Nanobody mutants against arsenate reductase

The target is arsenate reductase from Bacillota: MLKVYCYKKCSTCKKAIKWLDNHSIDYKYYEITEERPQEDLFKLWLQDTEKKATYFFNTSGNLYRTMNLKDKLKELSIEEKAKLLADNGMLIKRPLVIKDDGSVLCGFKEEKYKEFL

The starting nanobody, numbered sequentially like the target: QVQLQESGGGSVQAGGSLRLSCVASGSIGILEYMDWYRQAPGKQRELVAGIDKDGSTLYGDFVKGRFTISRDNAKNTVYLQMDSLKPEDTAVYYCAALEKISEDEPEDYWGHGTQVTVSS

Backbone model:
Amino acid sequence: MLKVYCYKKCSTCKKAIKWLDNHSIDYKYYEITEERPQEDLFKLWLQDTEKKATYFFNTSGNLYRTMNLKDKLKELSIEEKAKLLADNGMLIKRPLVIKDDGSVLCGFKEEKYKEFL
Amino acid sequence: QVQLQESGGGSVQAGGSLRLSCVASGSIGILEYMDWYRQAPGKQRELVAGIDKDGSTLYGDFVKGRFTISRDNAKNTVYLQMDSLKPEDTAVYYCAALEKISEDEPEDYWGHGTQVTVSS
Repeated sequence: MLKVYCYKKCSTCKKAIKWLDNHSIDYKYYEITEERPQEDLFKLWLQDTEKKATYFFNTSGNLYRTMNLKDKLKELSIEEKAKLLADNGMLIKRPLVIKDDGSVLCGFKEEKYKEFL
Repeated sequence: QVQLQESGGGSVQAGGSLRLSCVASGSIGILEYMDWYRQAPGKQRELVAGIDKDGSTLYGDFVKGRFTISRDNAKNTVYLQMDSLKPEDTAVYYCAALEKISEDEPEDYWGHGTQVTVSS
């Protein structure tokens, strides 16, 4: 069963949820401001050399900009990045989907979501 | 590729005003936002103001209504009107932008900076 982390006011999240429902995909919904993946999961995903750290961050968000992460992110350790994401739901790129195998998908791309069919 | 060029910096006495400009050029897609940052000697770079593609604005806490960010989409230009300047505003001011080519590949751009000096 997919675990889907979203923000209730996010238009991209609404599109993703509508797509999953229209295709009868089973998932568990989590409100990202209330519940988040644990820090250890973010550490594992951040160690993946195929993805940049910015893949996991809401780089368009106000919190990302006011914290100046555009400048500081490269100076942070994997542990520090994982802690920021686990502690600050508005920093997480959403939707965030955890697949049955424990792998992660950030953002909504219909081509990627077709893998759930 | 996007290039950002700042202008309008200079020296002014405390209480004075300056207007900074940042022109975006090159192969411009959709810029999610354009921001002004500043860096004083020995300090970390900090957000001054930002404006997103929909016109929503964001200001650093220290601005306290003294600065106004605005945008001219026809010229791909963002302005920072700085009023009631204080010596503490002395810094290099940088334009920055974010372009989302895809959800997985955001692109960050920085200008070269323009010096603002406020004398007492």

All structures and outcomes here are computed, so each verdict comes from a prediction and not from an experiment.

1. Q: In the binder, Asp52 grazes target Arg65, Leu98 rests against target Thr59, Glu103 hydrogen-bonds with target Lys93 and Phe108, and Asp108 pairs with target Lys70. What does D52P+L98G+E103L+D108S do? A: It ranks far lower than the start, which remains the current lead. No reliable pose emerges. Removing three acids that face a basic surface may be costly, but no single mutation can be blamed.

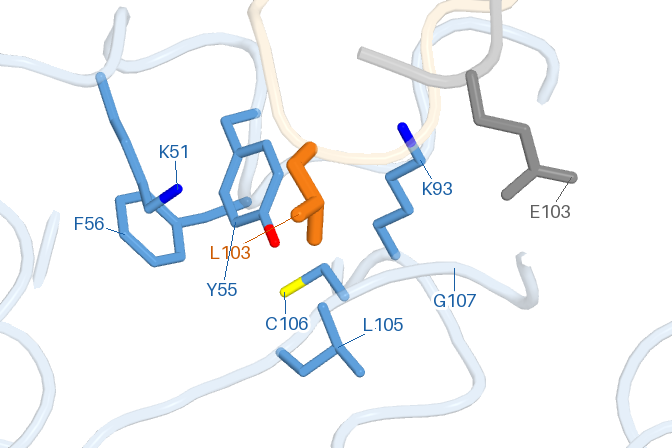
E103L laid onto the earlier pose near target Tyr55, Lys93 and Cys106, with the old side chain gray, the new one orange and target residues blue. In every panel, a dashed line is a polar contact in that particular model; the discussion ignores those that don't recur across predictions.

2. Q: Tyr33 in the binder's CDR1 hydrogen-bonds to the backbone of target Thr59 and lies against target Ser60, Arg65 and Lys70, while Leu98 in CDR3 touches that same threonine. How does Y33I+L98Q fare? A: It ranks higher and becomes the current lead. Ile33 retains the serine and arginine contacts, and Gln98 hydrogen-bonds to target Thr59, whose polar character may suit an amide. Binder Arg45 also gains a salt bridge to target Asp71, though some contacts with target Asn68 and Lys70 disappear.

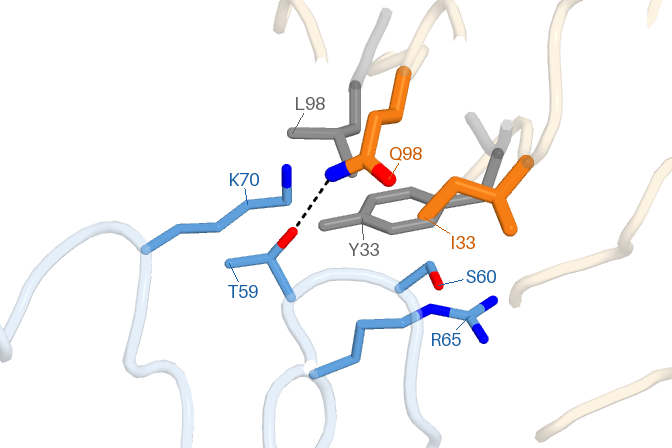
Y33I and L98Q with target Thr59, Ser60, Arg65 and Lys70.

3. Q: Binder Gln98 bonds to target Thr59, and binder Glu103 now lies against target Phe108 and Lys109. What follows from Q98T+E103W? A: The mutant underperforms in silico. Thr98 bonds to target Lys70 instead, and Trp103 spreads over target Cys106 through Lys109, plus Lys112. The wider contact may not repay losing both the threonine bond and an acid beside lysines.

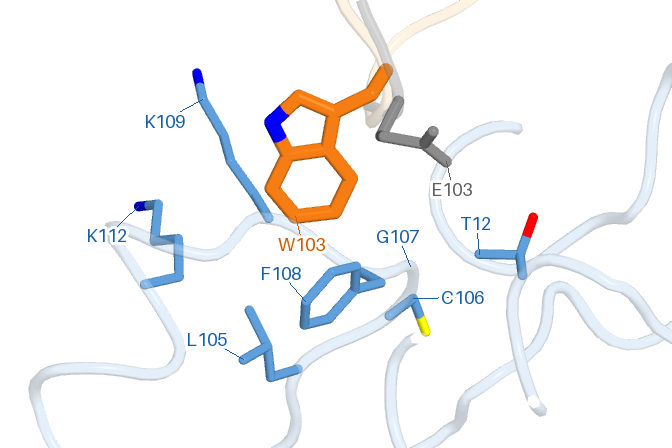
E103W with target Cys106, Gly107, Phe108, Lys109 and Lys112.

4. Q: Binder Ile33 touches target Ser60 and Arg65, while Thr57 in CDR2 has no lasting contact. How does I33Y+T57L compare? A: It outperforms the current lead in silico and replaces it. The restored Tyr33 keeps both contacts and hydrogen-bonds to target Lys70, and binder Glu32 and Tyr37 gain contacts too. Leu57 stays off the target, so the tyrosine, offering both a broad ring and a hydroxyl, is the likelier contributor.

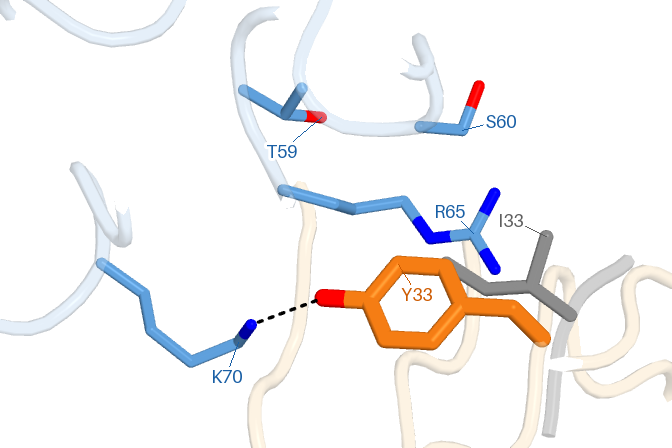
I33Y with target Thr59, Ser60, Arg65 and Lys70.

5. Q: Binder Asp52 and Glu103 only brush target Arg65 and Lys109, respectively, in the current lead. What happens with D52S+E103A? A: The pair is predicted to weaken binding. Ser52 forms a hydrogen bond to the arginine, but Ala103 has no persistent partner. Even loosely placed acids may help by attracting a positively charged surface.

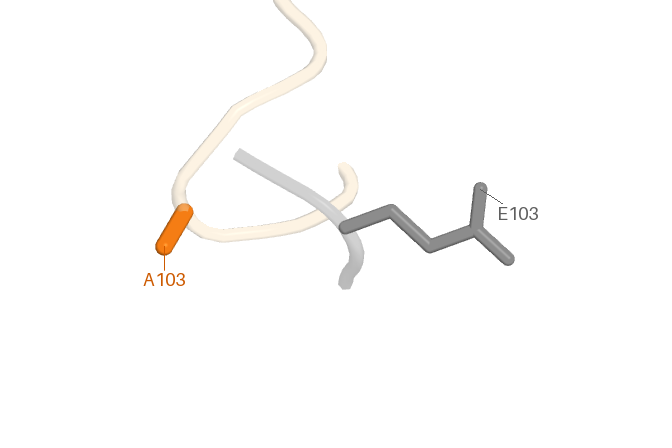
E103A, with the old binder laid onto the new pose and no target residue near enough to draw.

6. Q: Binder Gln98 bonds to target Thr59, whereas binder Ile28, Leu57 and Ser102 have no regular partners. Where does I28K+L57T+Q98L+S102D rank? A: It ranks far lower. Leu98 touches target Ser60, Asp102 skims target Lys109, and the other two remain out of contact. The lost hydrogen bond, which leucine's side chain cannot make, is a plausible cause.

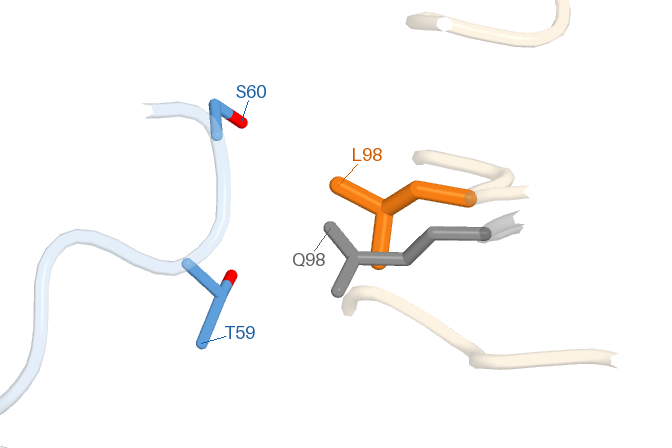
Q98L with target Thr59 and Ser60.

7. Q: Leu58 in the binder's CDR2 nestles against target Asn62, Arg65 and Thr66, and binder Gln98 bonds to target Thr59. What is the effect of L58H+Q98V? A: It underperforms badly in silico, and its placement is uncertain. Histidine may fit that helix face poorly and valine lacks the amide, so either could be responsible.

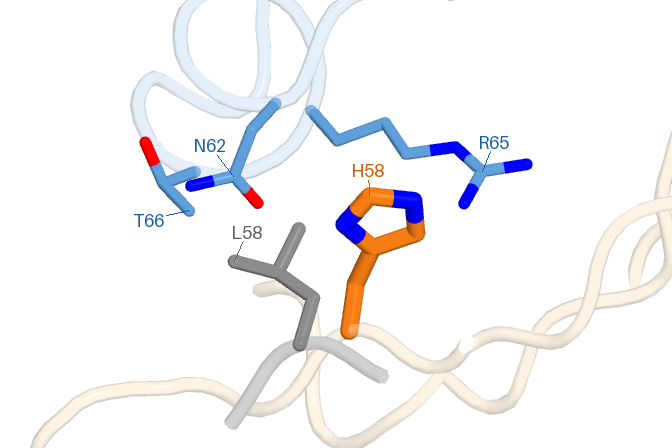
L58H with target Asn62, Arg65 and Thr66.

8. Q: Asp35 in the binder's CDR1 forms a salt bridge with target Arg65, which binder Ile51 just reaches. How does D35E+I51V do? A: It ranks far lower, with no dependable pose. Both mutations are conservative, but glutamate's extra carbon may misplace the charge, or the smaller valine may loosen the support under CDR2.

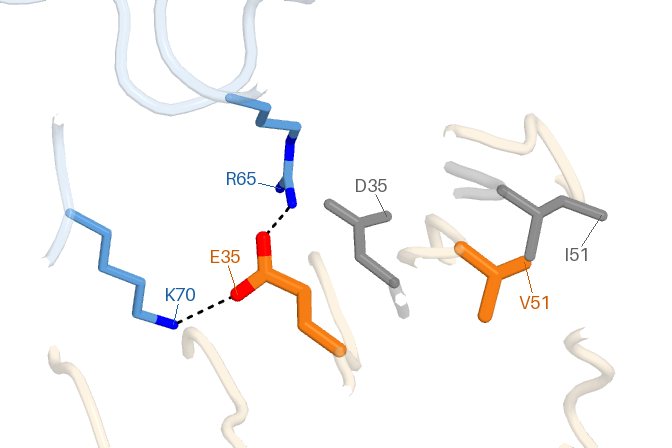
D35E and I51V with target Arg65 and Lys70.

9. Q: Binder Leu31, Ser56 and Ser102 make no consistent contact, while Gln98 bonds to target Thr59. What comes of L31F+S56G+Q98L+S102D? A: The mutant is predicted to weaken binding greatly. Leu98 lies against target Thr59 and Ser60 without a hydrogen bond, Asp102 brushes target Lys109, and Phe31 and Gly56 find no partner. As in mutant 6, losing the amide is suspect, though both mutants also carry S102D.

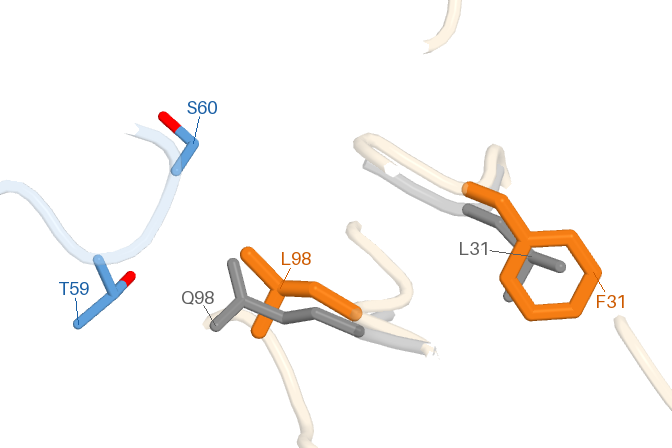
Q98L and L31F with target Thr59 and Ser60.

10. Q: In the binder, Tyr33 contacts target Ser60, Arg65 and Lys70, and Ile51 grazes the arginine. In CDR3, Glu105 pairs with target Lys52 and Pro106 rests on target Thr54 and Thr59. What about Y33A+I51Y+E105Y+P106Q? A: It ranks far lower, and the complex cannot be modelled reliably. Losing the ring at 33, crowding 51 or freeing the loop at 106 could each contribute.

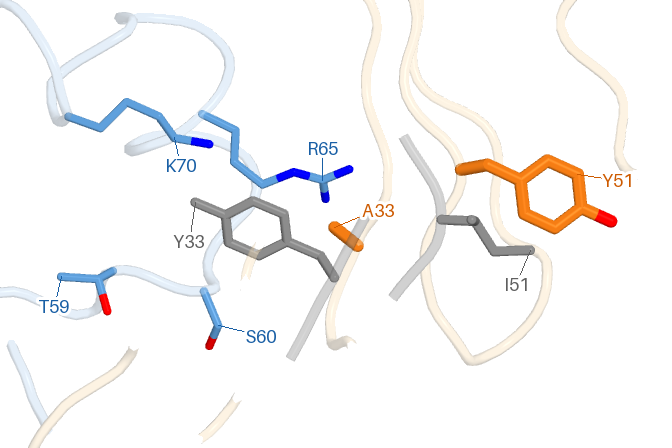
Y33A and I51Y with target Thr59, Ser60, Arg65 and Lys70.

11. Q: In the binder's CDR3, Asp104 lightly touches target Lys93 and Lys109, and Asp108 lies against target Lys70. What does D104S+D108Q change? A: The mutant underperforms by a wide margin in silico. Ser104 meets target Tyr55, and Gln108 stays against Lys70. The contacts explain little, so the loss of two negative charges near lysines is the likelier reason.

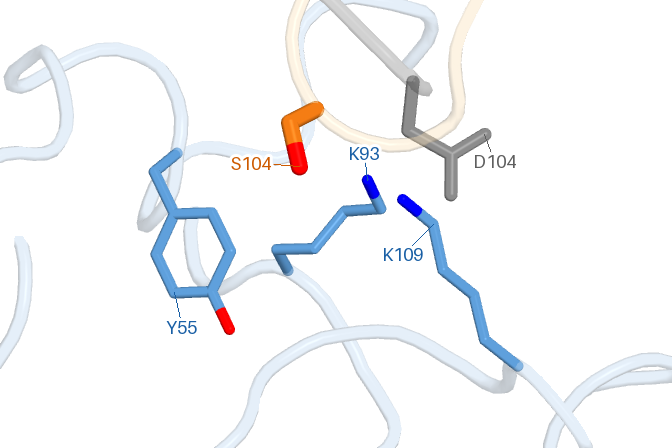
D104S with target Tyr55, Lys93 and Lys109.

12. Q: Binder Tyr33, Asp52 and Leu58 surround target Arg65, and binder Glu105 pairs with target Lys52. How does Y33E+D52Y+L58G+E105P fare? A: It ranks far lower and yields no trustworthy pose. Remaking three neighbors of the arginine probably disrupts their fit, and proline may also distort CDR3.

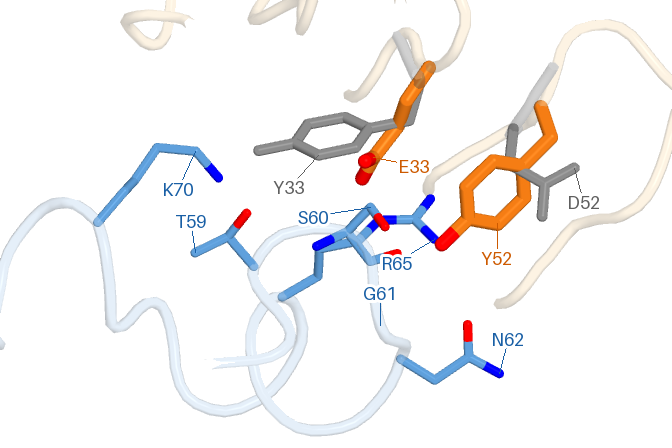
Y33E and D52Y laid onto the earlier pose, with target Ser60, Asn62, Arg65 and Lys70.

13. Q: Binder Asp52 and Leu58 adjoin target Arg65, binder Asp104 skims target Lys93 and Lys109, and binder Pro106 meets target Thr54 and Thr59. What results from D52E+L58Y+D104N+P106A? A: Binding is predicted to weaken sharply, and the pose is unresolved. CDR2 gains bulk while CDR3 loses a charge and a rigid residue, and these effects cannot be separated.

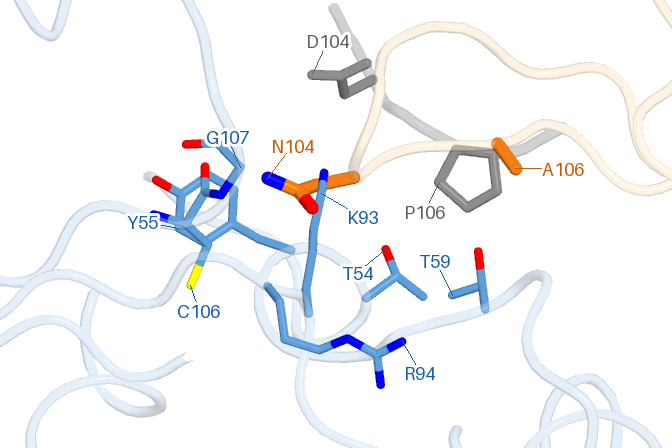
D104N and P106A laid onto the earlier pose, with target Thr54, Tyr55, Thr59 and Lys93.

14. Q: Binder Asp35 pairs with target Arg65, and binder Pro106 sits against target Thr54 and Thr59. Where does D35F+P106N land? A: It ranks far lower, without a convincing pose. Phenylalanine cannot form the salt bridge and needs more room, while asparagine may leave CDR3 less ordered.

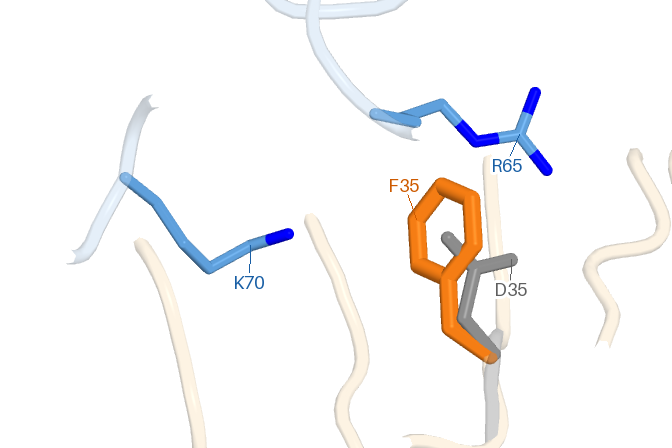
D35F laid onto the earlier pose, with target Arg65 and Lys70.

15. Q: Binder Tyr33 lies against target Ser60 and Arg65 and bonds to target Lys70, while binder Pro106 touches target Thr54 and Thr59. What does Y33D+P106V bring? A: It underperforms heavily in silico. Asp33 forms salt bridges with the arginine and lysine, but binder positions 32 and 33 both lose the serine, and Val106 keeps only target Thr59. Added charge pairs apparently cannot offset losing the ring and the proline.

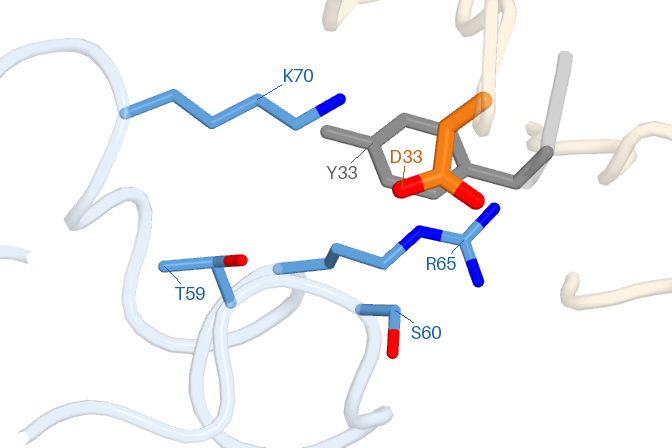
Y33D with target Thr59, Ser60, Arg65 and Lys70.

16. Q: Neither Lys100 nor Ser102 in the binder's CDR3 stays in touch with the target. How does K100R+S102D compare? A: It ranks about level, and the current lead stays. Arg100 has no partner and Asp102 only grazes target Lys109. S102D thus seems tolerated, which strengthens the case against Q98L in mutants 6 and 9.

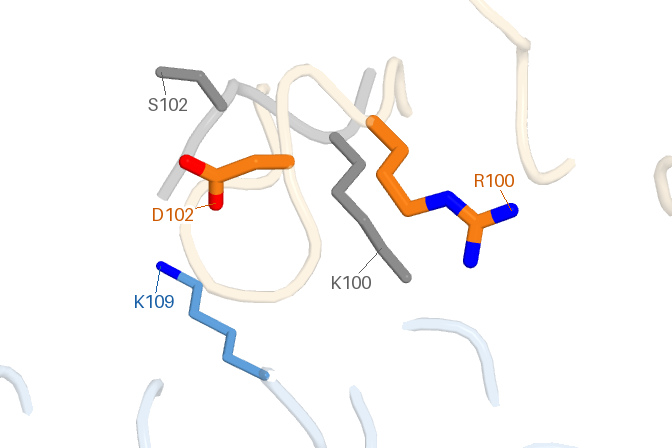
K100R and S102D with target Lys109.

17. Q: Binder Leu58 covers target Asn62, Arg65 and Thr66, and binder Pro106 meets target Thr54 and Thr59. What happens with L58P+P106R? A: The mutant ranks far lower. Pro58 loses target Thr66, and Arg106 brings its positive charge close to target Lys93. Repulsion and reduced packing probably outweigh a new hydrogen bond from binder Ser56 to target Asn62.

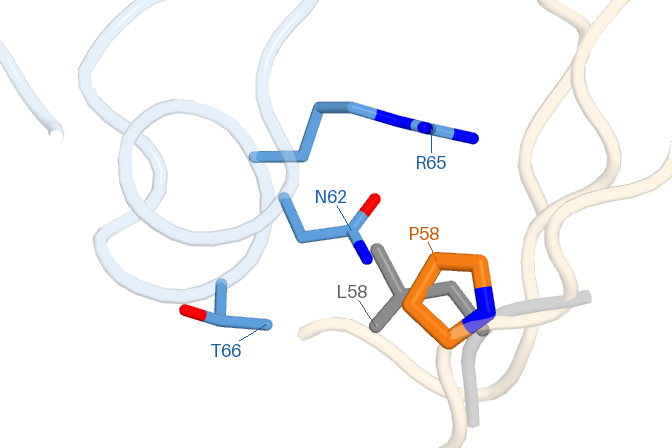
L58P with target Asn62, Arg65 and Thr66.

18. Q: In the binder, Glu32 touches target Ser60, Asp52 grazes target Arg65, Leu57 has no steady partner, and Glu105 pairs with target Lys52. What does E32Q+D52N+L57T+E105Y do? A: It is predicted to strengthen binding and becomes the current lead. Gln32 keeps the serine contact, Asn52 hydrogen-bonds to target Asn62 and Arg65, and Thr57 stays clear. Tyr105 lies against target Lys52 and Tyr55 and bonds to that lysine's backbone. The framework's hydrogen bond to target Asn68 passes from binder Arg45 to Leu47. The amide at 52 and ring at 105 plausibly fit better than the acids, though neither is tested alone.

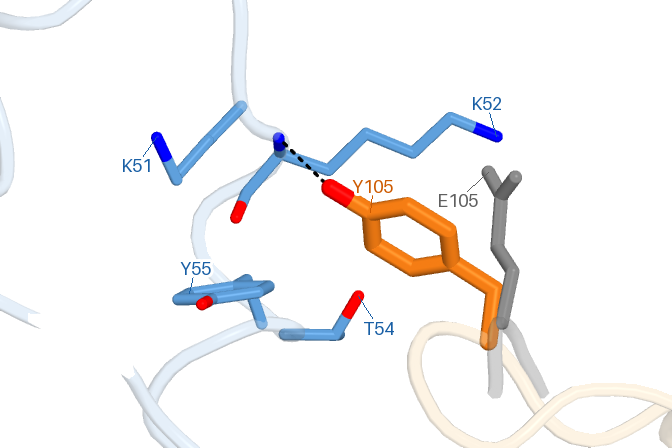
E105Y with target Lys51, Lys52, Thr54 and Tyr55.

Mutant 18 is the best design overall. It differs from the start by E32Q+D52N+L98Q+E105Y and ranks far higher, with a confidently predicted interface.

Its sequence is: QVQLQESGGGSVQAGGSLRLSCVASGSIGILQYMDWYRQAPGKQRELVAGINKDGSTLYGDFVKGRFTISRDNAKNTVYLQMDSLKPEDTAVYYCAAQEKISEDYPEDYWGHGTQVTVSS

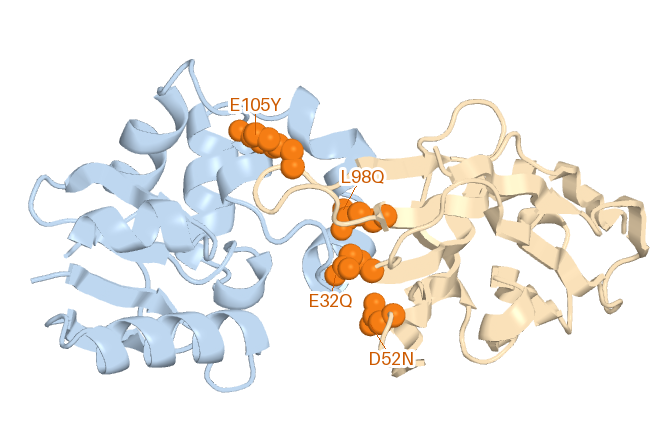
The final complex, with the target pale blue, the binder pale orange and side chains that differ from the start as orange spheres.

What does this target want from a binder? Around target Arg65, the predictions favor a short acid at binder position 35, tyrosine at 33 reaching to target Lys70, leucine at 58 and asparagine at 52. Beside target Thr59 and Ser60, they favor a hydrogen-bonding glutamine at binder 98. In CDR3 they favor acids at 103 and 104 facing target Lys93 and Lys109, another at 108 facing target Lys70, tyrosine at 105 against target Lys52 and Tyr55, and the original proline at 106. Framework residues Tyr37, Arg45, Leu47 and Trp110 complete the interface along the target's stretch from Arg65 to Asp71.

The predictions disfavor nonpolar residues at binder 98, small or acidic ones at 33, replacing Asp35, Leu58 or Pro106, stripping the acids at 103, 104 and 108, and placing positive charge near target Lys93. Because every mutant combines mutations, these preferences remain inferences.